Scientist: The target is a BrnT family toxin, with this sequence: MELDLIDAQIDLNSFSPREIEEILEDPFAVRFLPDHDRQDGESRYYMLGRTVADRFLFLAFSTDGKKARIYAVREMTDGENRFYDRKYAQYK

The starting design is an 86-residue minibinder: QNYKSKDELLAGLFVQLDKAAPKSKDYTKNEIKEMKAEFRKQFLEAKKQSKGAMKEVLNYALAFAKDVAGGDSKDADDIAAQIKAQ

Backbone model:
């Protein structure tokens, strides 16, 4: 999936495009889906995911299936990290 | 139905978090406080964008509130239904 970072409030010194791609591809990512019909490019999805190097990140994005527009990326809060760990444990 | 706006729905979720926080085995009070601050920040940014963006923040906050409560919460289920209806 290609990344669109043009409008993002992203600190690229702190978060590389590769790390963002790794979150989108995290098989254990926790996704928060909208509860209404969505059309291309207008839904925000929130994700909690882990990079290959074990960074635990929050991601806000939209996608049409080919391209992901990234609105925000940051470290998880401690509560988010606990939420992710609890959901990850359920896969075991 | 007690919630007339997305702002009231967020406030309702914060009430649920506050009720669940002392009983939580899995989250500290500081973790919940930090999460509430983050939800408020995200909600205010979403409000500048669209009602749909606000609804997405509510769904994020709802998932967390249910997890803090241990999964079973009639009040959270009622809030969930009202988020979907708006």
């Amino acid at each position: 999936m290609e990344l669109d970072l043009i409008d993002a409030q992203i600190d690229l010194n702190s978060f590389s495009p590769r790390e963002i791609e790794e979150i989108l591809e995290d098989p254990f990512a926790v996704r928060f889906l909208p509860d209404h019909d969505r059309q291309d490019g207008e839904s925000r999805y929130y994700m909690l995911g882990r990079t290959v190097a074990d960074r635990f990140l929050f991601l806000a994005f939209s996608t049409d299936g080919k391209k992901a527009r990234i609105y925000a990326v940051r470290e998880m809060t401690d509560g988010e990290n606990r939420f992710y760990d609890r959901k990850y444990a359920q896969y075991k | 139905q007690n919630y007339k706006s997305k702002d009231e729905l967020l406030a309702g979720l914060f009430v649920q978090l506050d009720k669940a926080a002392p009983k939580s085995k899995d989250y500290t009070k500081n973790e919940i406080k930090e999460m509430k601050a983050e939800f408020r920040k995200q909600f205010l940014e979403a409000k500048k964008q669209s009602k749909g963006a606000m609804k997405e923040v509510l769904n994020y906050a709802l998932a967390f509130a249910k997890d803090v409560a241990g999964g079973d919460s009639k009040d959270a289920d009622d809030i969930a239904a009202q988020i979907k209806a708006q």

How does it sit on the target?

Colleague: Every structure and outcome here is computed, and none is measured in an assay. The binder uses a loop and its second and third helices. Its Asp26, Tyr27 and Glu31 meet the target helix carrying Arg82 and Arg86, and its Glu38 pairs with target Arg74. From the third helix, binder Tyr60 lies against the target's Phe32, Tyr46 and Phe58 and hydrogen bonds to target Glu80. Each step swaps binder residues in the best design so far, which is the template.

Scientist: What happens with glutamine 42 to arginine in the second helix, plus asparagine 59 to aspartate and tyrosine 60 to lysine in the third?

Colleague: That ranks worse, and the binder has no reliable placement. Its Gln42 and Asn59 only graze the target, so losing the Tyr60 ring is the likeliest cause, though this step cannot separate the swaps.

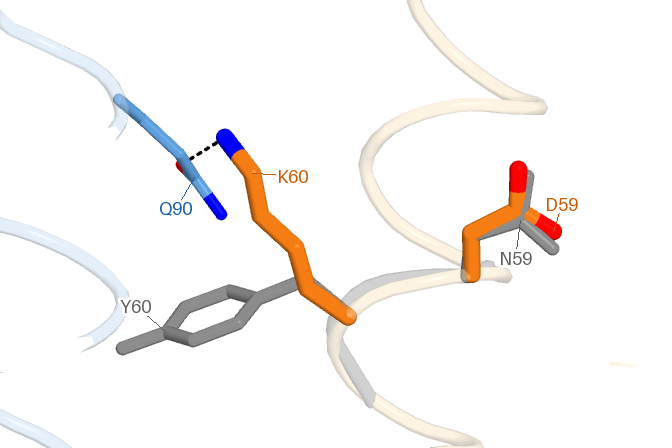
Tyrosine 60 to lysine and asparagine 59 to aspartate, with target Gln90 and the old binder overlaid on the new pose; old side chains are gray, new ones orange and target residues blue. Here and below, any dashes link polar atoms that lie close in one sampled model; the text counts only contacts that most of the models share.

Scientist: And phenylalanine 64 to serine, in the third helix?

Colleague: It is a predicted loss. Binder Phe64 rests against target Gly79, and with serine the pose is uncertain. Glycine leaves backbone exposed, which a broad ring probably covers better than a small polar group.

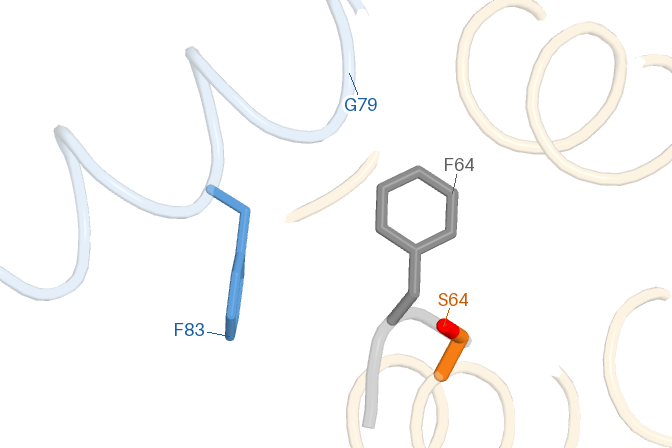
Phenylalanine 64 to serine, with target Gly79 and Phe83.

Scientist: What about tyrosine 27 to aspartate, in the loop?

Colleague: That is predicted to be harmless but no help, so the template stays. The tyrosine lies against target Gly79, Arg82 and Arg86, while the aspartate just brushes target Gln90. The binder also sits differently, so this says little about the ring's value in the original pose.

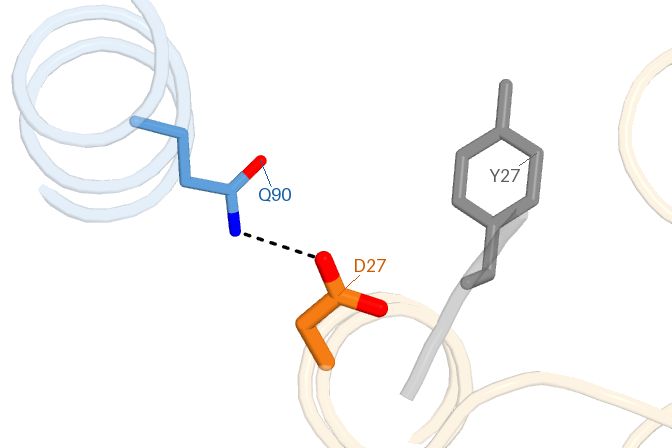
Tyrosine 27 to aspartate, overlaid on the new pose, with target Gln90.

Scientist: How does valine 57 to isoleucine fare, in the third helix?

Colleague: It ranks about the same and is not kept. Both side chains touch target Tyr46, so the extra carbon seems to add little. Nearby, binder Lys55 stops resting against target Asp35.

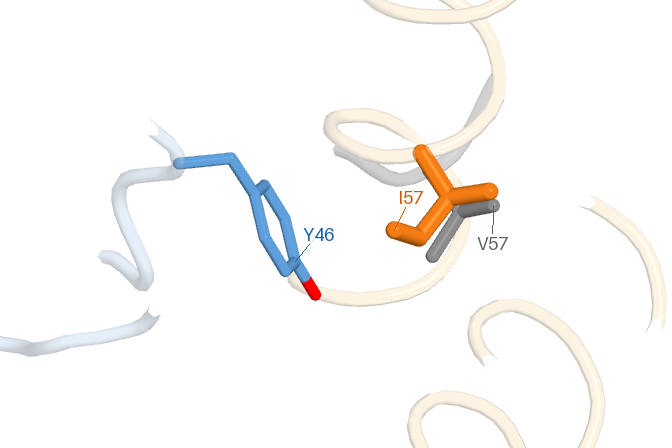
Valine 57 to isoleucine, with target Tyr46.

Scientist: What does glutamine 42 to tyrosine do?

Colleague: It is computed to be neutral, leaving the template unchanged. Where glutamine skims target Tyr46 and Phe58, tyrosine settles against both and hydrogen bonds to target Arg74 and Glu80. However, binder Glu38 ends up near the like-charged target Glu80, and binder Gln49 loses its hydrogen bond to target Arg44. Such shifts may cancel the new contacts.

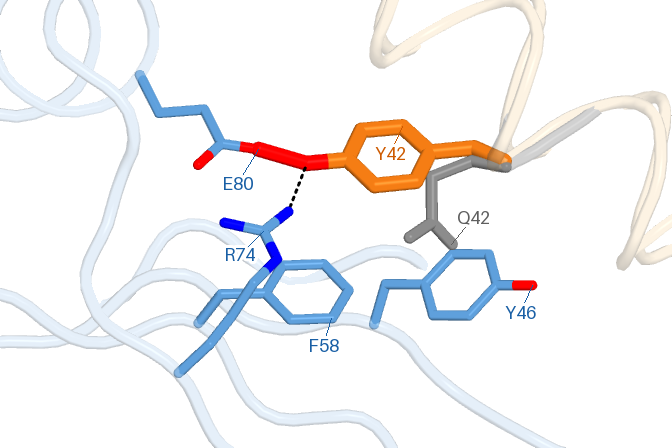
Glutamine 42 to tyrosine, overlaid on the new pose, with target Tyr46, Phe58, Arg74 and Glu80.

Scientist: Suppose aspartate 26 to phenylalanine, glutamate 56 to tryptophan and tyrosine 60 to asparagine come together.

Colleague: The modelled interaction gets weaker, with no dependable pose. In the template, Asp26 forms a salt bridge with target Arg86, and third-helix Glu56 lies against target Arg44 and Tyr46. Both change as the binder's Tyr60 ring goes, so no single swap takes the blame.

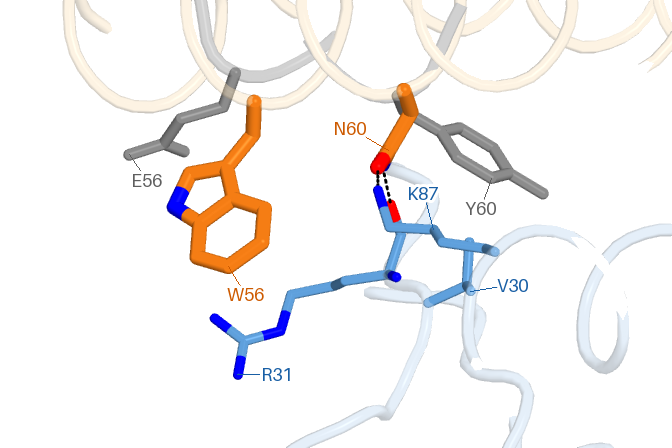
Tyrosine 60 to asparagine and glutamate 56 to tryptophan, overlaid on the new pose, with target Val30, Arg31 and Lys87.

Scientist: And tyrosine 60 to valine alone?

Colleague: That is computed to be unfavorable, and the binder's position becomes unclear. Valine is hydrophobic but probably too short to span the target's aromatic patch, and it has no hydroxyl for target Glu80.

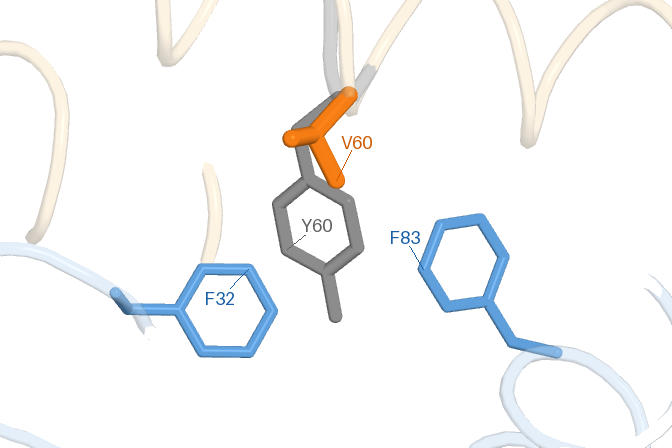
Tyrosine 60 to valine, overlaid on the new pose, with target Phe32 and Phe83.

Scientist: What about tyrosine 60 to isoleucine?

Colleague: It also ranks worse, again without a trustworthy pose. A slightly larger aliphatic group does not replace tyrosine, which suggests that the flat ring, its hydrogen bond or both matter here.

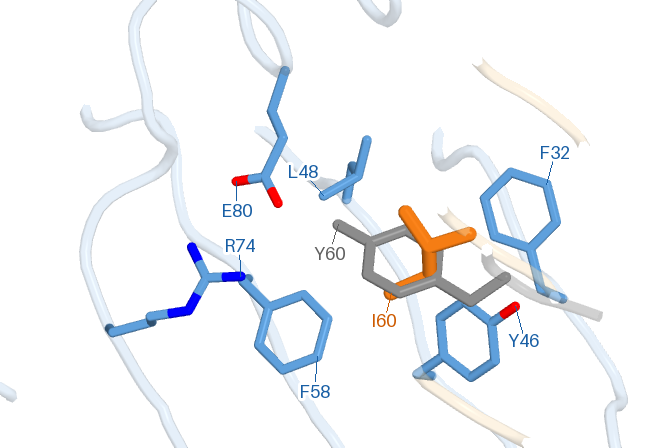
Tyrosine 60 to isoleucine, with target Phe32, Tyr46, Phe58 and Glu80.

Scientist: How about glutamate 31 to arginine and glutamine 49 to glutamate in the second helix, with lysine 55 to threonine in the third?

Colleague: Together they are predicted to be harmful, and no clear arrangement emerges. The template has salt bridges from Glu31 to target Arg82 and from Lys55 to target Asp35, plus Gln49's hydrogen bond to target Arg44. An arginine facing target Arg82 could be repelled, but that swap is not isolated.

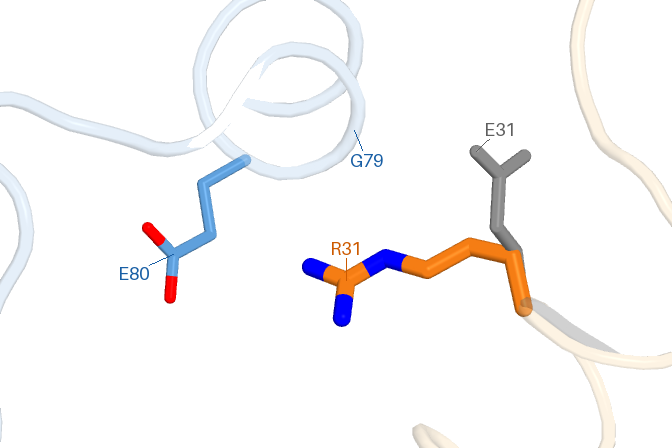
Glutamate 31 to arginine, overlaid on the new pose, with target Gly79 and Glu80.

Scientist: What follows from alanine 69 to glutamate, in the third helix?

Colleague: A predicted loss, with an uncertain pose. Binder Ala69 has no consistent contact with the target, so the contacts do not explain this result.

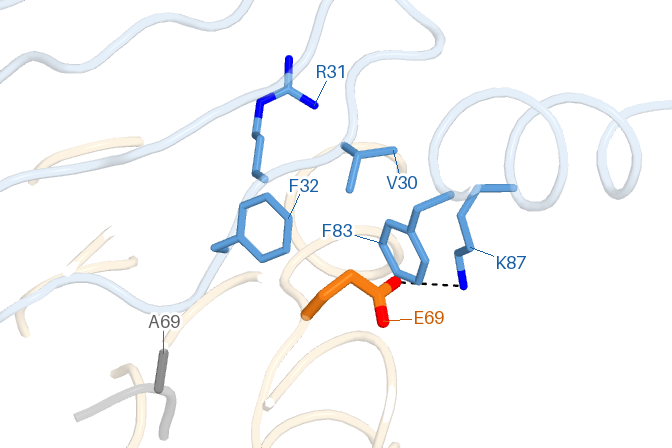
Alanine 69 to glutamate, overlaid on the new pose, with target Arg31, Phe32, Phe83 and Lys87.

Scientist: And methionine 35 to histidine, in the second helix?

Colleague: The design ranks worse and cannot be placed reliably. Binder Met35 lies over target Gly79 and Glu80, where a flexible, nonpolar chain may fit better than a rigid, polar ring.

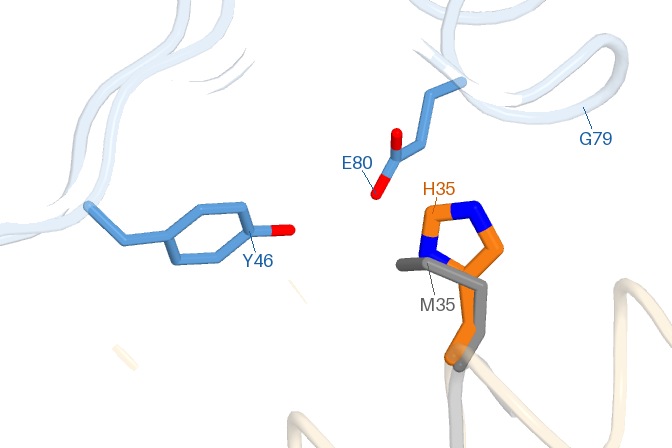
Methionine 35 to histidine, overlaid on the new pose, with target Tyr46, Gly79 and Glu80.

Scientist: What comes of aspartate 26 to serine, glutamate 56 to tryptophan and phenylalanine 64 to aspartate?

Colleague: The combination is computed to be unfavorable, and its pose is in doubt. It removes a charge paired with target Arg86, adds bulk where the binder meets target Arg44, and trades the ring over target Gly79 for an acid. Any of these could contribute.

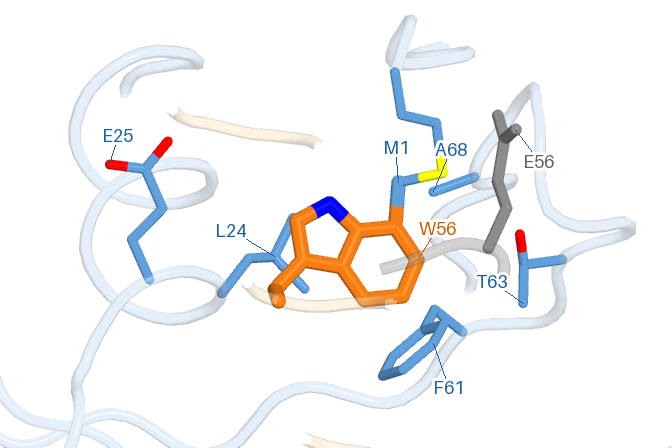
Glutamate 56 to tryptophan, overlaid on the new pose, with target Leu24, Glu25 and Phe61.

Scientist: And glutamate 31 to arginine, glutamate 38 to alanine and phenylalanine 64 to methionine?

Colleague: The modelled interaction weakens, leaving no convincing placement. The binder's second helix gives up the acids that pair with target Arg82 and Arg74. That is a plausible cause, though losing the binder's Phe64 ring may also count.

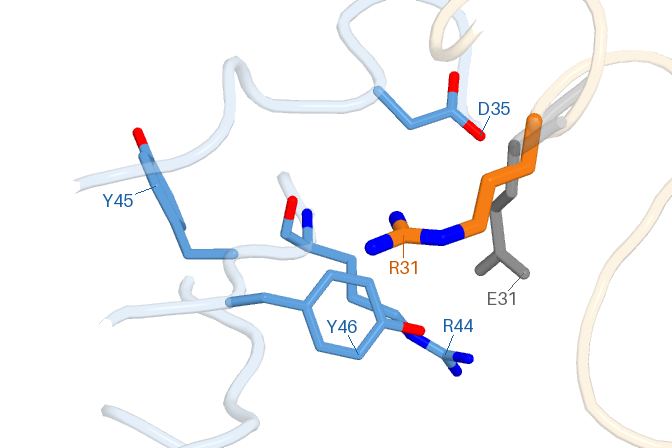
Glutamate 31 to arginine, overlaid on the new pose, with target Asp35, Arg44, Tyr45 and Tyr46.

Scientist: How does methionine 35 to asparagine do?

Colleague: It is predicted to be harmful, and the pose is unresolved. Like histidine, asparagine is more polar than methionine, so both results point toward nonpolar contact over target Gly79 and Glu80. The template is still the starting design.

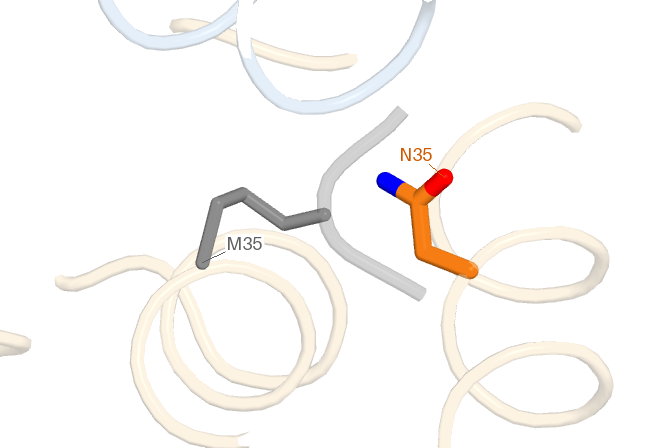
Methionine 35 to asparagine, overlaid on the new pose, with no target residue near enough to draw.

Scientist: What about glutamine 42 to leucine?

Colleague: That is a large predicted gain, and it becomes the template. Glutamine hardly reaches target Phe58, whereas leucine sits against it. Binder Lys55 eases off target Asp35, and binder Glu56 off target Tyr46. Since tyrosine here makes more contacts without ranking better, the aromatic patch seems to prefer a compact, nonpolar side chain at this spot.

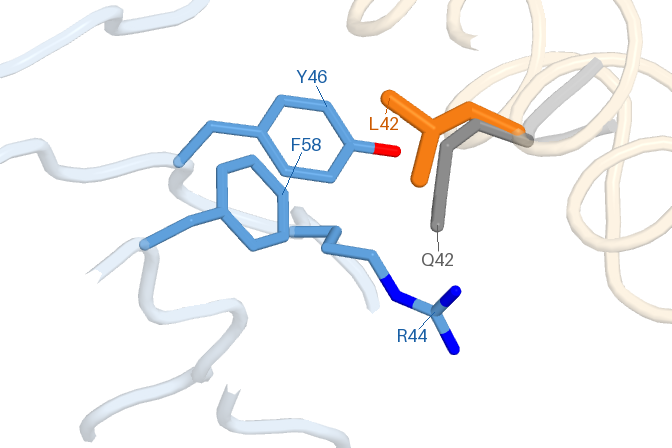
Glutamine 42 to leucine, with target Arg44, Tyr46 and Phe58.

Scientist: On that template, what does tyrosine 27 to threonine do?

Colleague: It ranks worse, so tyrosine stays. The ring lies along target Arg82 and Arg86, which threonine scarcely reaches. Binder Asp26 also loses its packing against target Arg86, and binder Met35 against target Gly79. In this pose, the ring may help seat its neighbors.

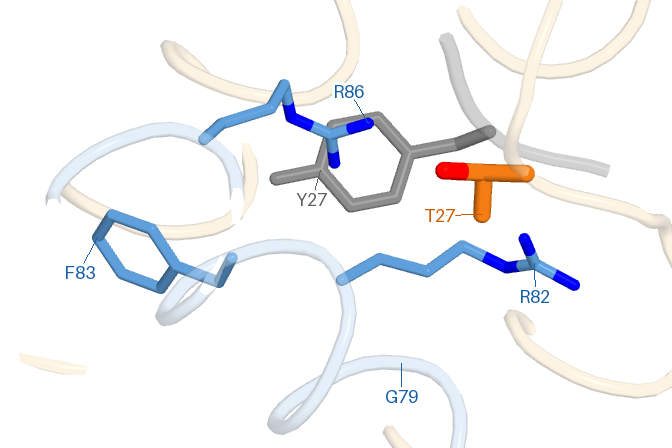
Tyrosine 27 to threonine, with target Gly79, Arg82, Phe83 and Arg86.

Scientist: And aspartate 26 to serine and tyrosine 60 to arginine, with lysine 84 to arginine in the fourth helix?

Colleague: The predicted loss is large, and no reliable pose remains. Binder Lys84 only brushes target Asp35, while binder Asp26 has its salt bridge to target Arg86. The earlier single swaps make losing binder Tyr60 the main suspect, although its share here is unknown.

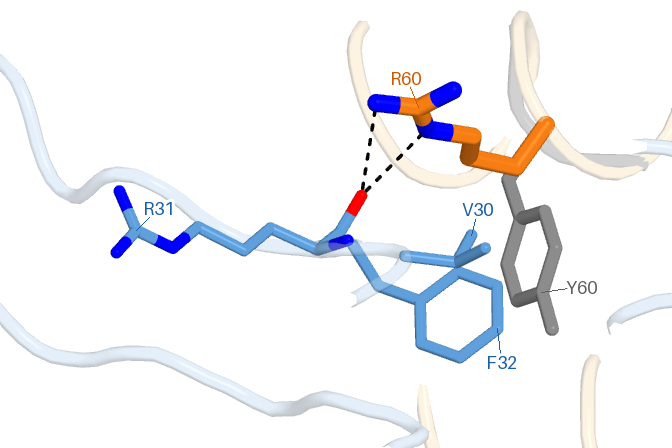
Tyrosine 60 to arginine, overlaid on the new pose, with target Val30, Arg31 and Phe32.

Scientist: What happens with glutamate 56 to leucine?

Colleague: The modelled interaction gets stronger, and the swap joins Leu42 in the template. Glutamate touches target Pro34, Ser43 and Arg44, hydrogen bonding to that arginine's backbone. Leucine gives up the bond but nestles among target Phe32, Leu33, Pro34, Arg44, Tyr45 and Tyr46, and this broader nonpolar contact probably helps. Binder Leu42 now also meets target Tyr46, and binder Asn59 shifts its hydrogen bond from target Asp35 to the backbone of target Leu33.

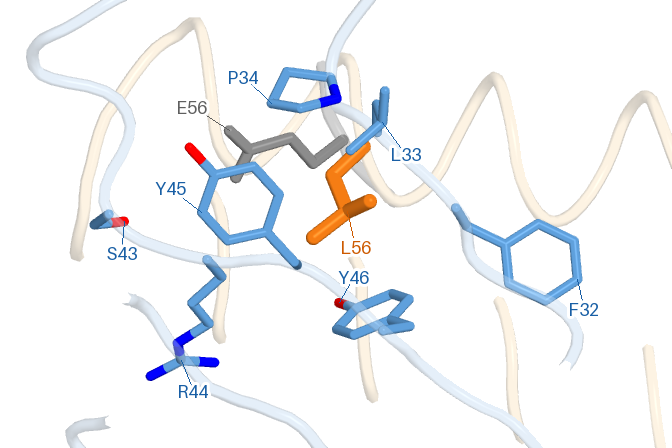
Glutamate 56 to leucine, with target Phe32, Leu33, Pro34, Arg44, Tyr45 and Tyr46.

Scientist: How about aspartate 26 to glutamine, glutamate 31 to aspartate and leucine 56 to aspartate?

Colleague: The set ranks better and is carried forward. Binder Gln26 loses the salt bridge to target Arg86 but still lies against it, and keeps the backbone hydrogen bond to target Arg82. Binder Asp31 retains the salt bridge to target Arg82, despite the like-charged target Asp78 nearby. Binder Asp56 covers less surface than leucine, but hydrogen bonds to target His36 and the backbone of target Arg44.

Elsewhere, binder Asn59 loses its bond to target Leu33, and binder Tyr60 its packing against target Glu80, while binder Ser50 and Lys51 gain hydrogen bonds to the target backbone at Glu42 and Asp40. This polar network may outweigh the lost contacts, but no swap can be credited alone.

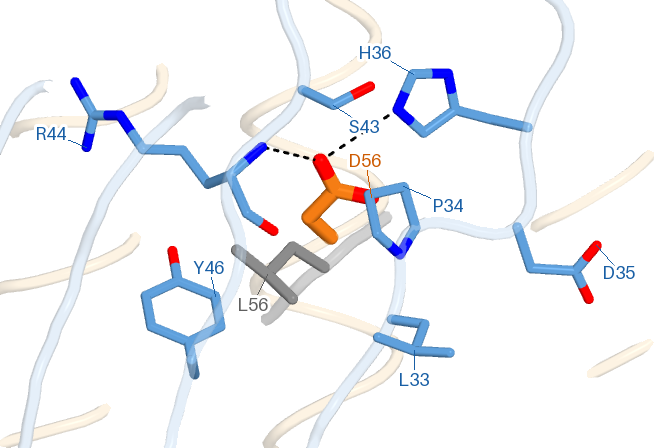
Leucine 56 to aspartate, with target Pro34, Asp35, His36, Ser43 and Arg44.

Scientist: Which design ranks best overall?

Colleague: The one carrying Gln26, Asp31, Leu42 and Asp56, which ranks far better than the start and has a confidently predicted interface. Its sequence is: QNYKSKDELLAGLFVQLDKAAPKSKQYTKNDIKEMKAEFRKLFLEAKKQSKGAMKDVLNYALAFAKDVAGGDSKDADDIAAQIKAQ

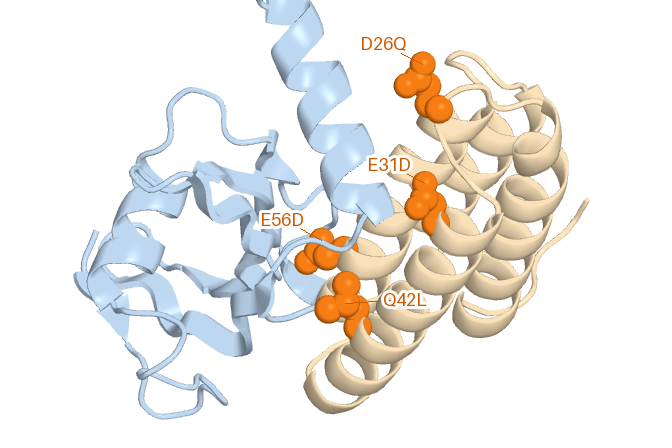
The whole final complex, with the target pale blue, the binder pale orange and side chains that differ from the start as orange spheres.

Scientist: So what does this target want from a binder?

Colleague: The predictions favor covering the target's Phe32, Tyr46 and Phe58 with a tyrosine at binder position 60 and a compact hydrophobe such as leucine at 42. Against the target helix around Gly79, they favor binder Met35, Phe64 and, in this pose, Tyr27.

Around that core, the best design keeps acids at binder positions 31, 38 and 67, facing target Arg82, Arg74 and Arg86, though no step isolates their value. Binder position 56 can use leucine for packing or, alongside Gln26 and Asp31, aspartate for hydrogen bonds.

The predictions argue against aliphatic replacements for binder Tyr60, polar ones for its Met35 or Phe64, threonine at 27 and glutamate at 69. Less certainly, they disfavor arginine at 31 and tryptophan at 56, which appear only alongside other swaps.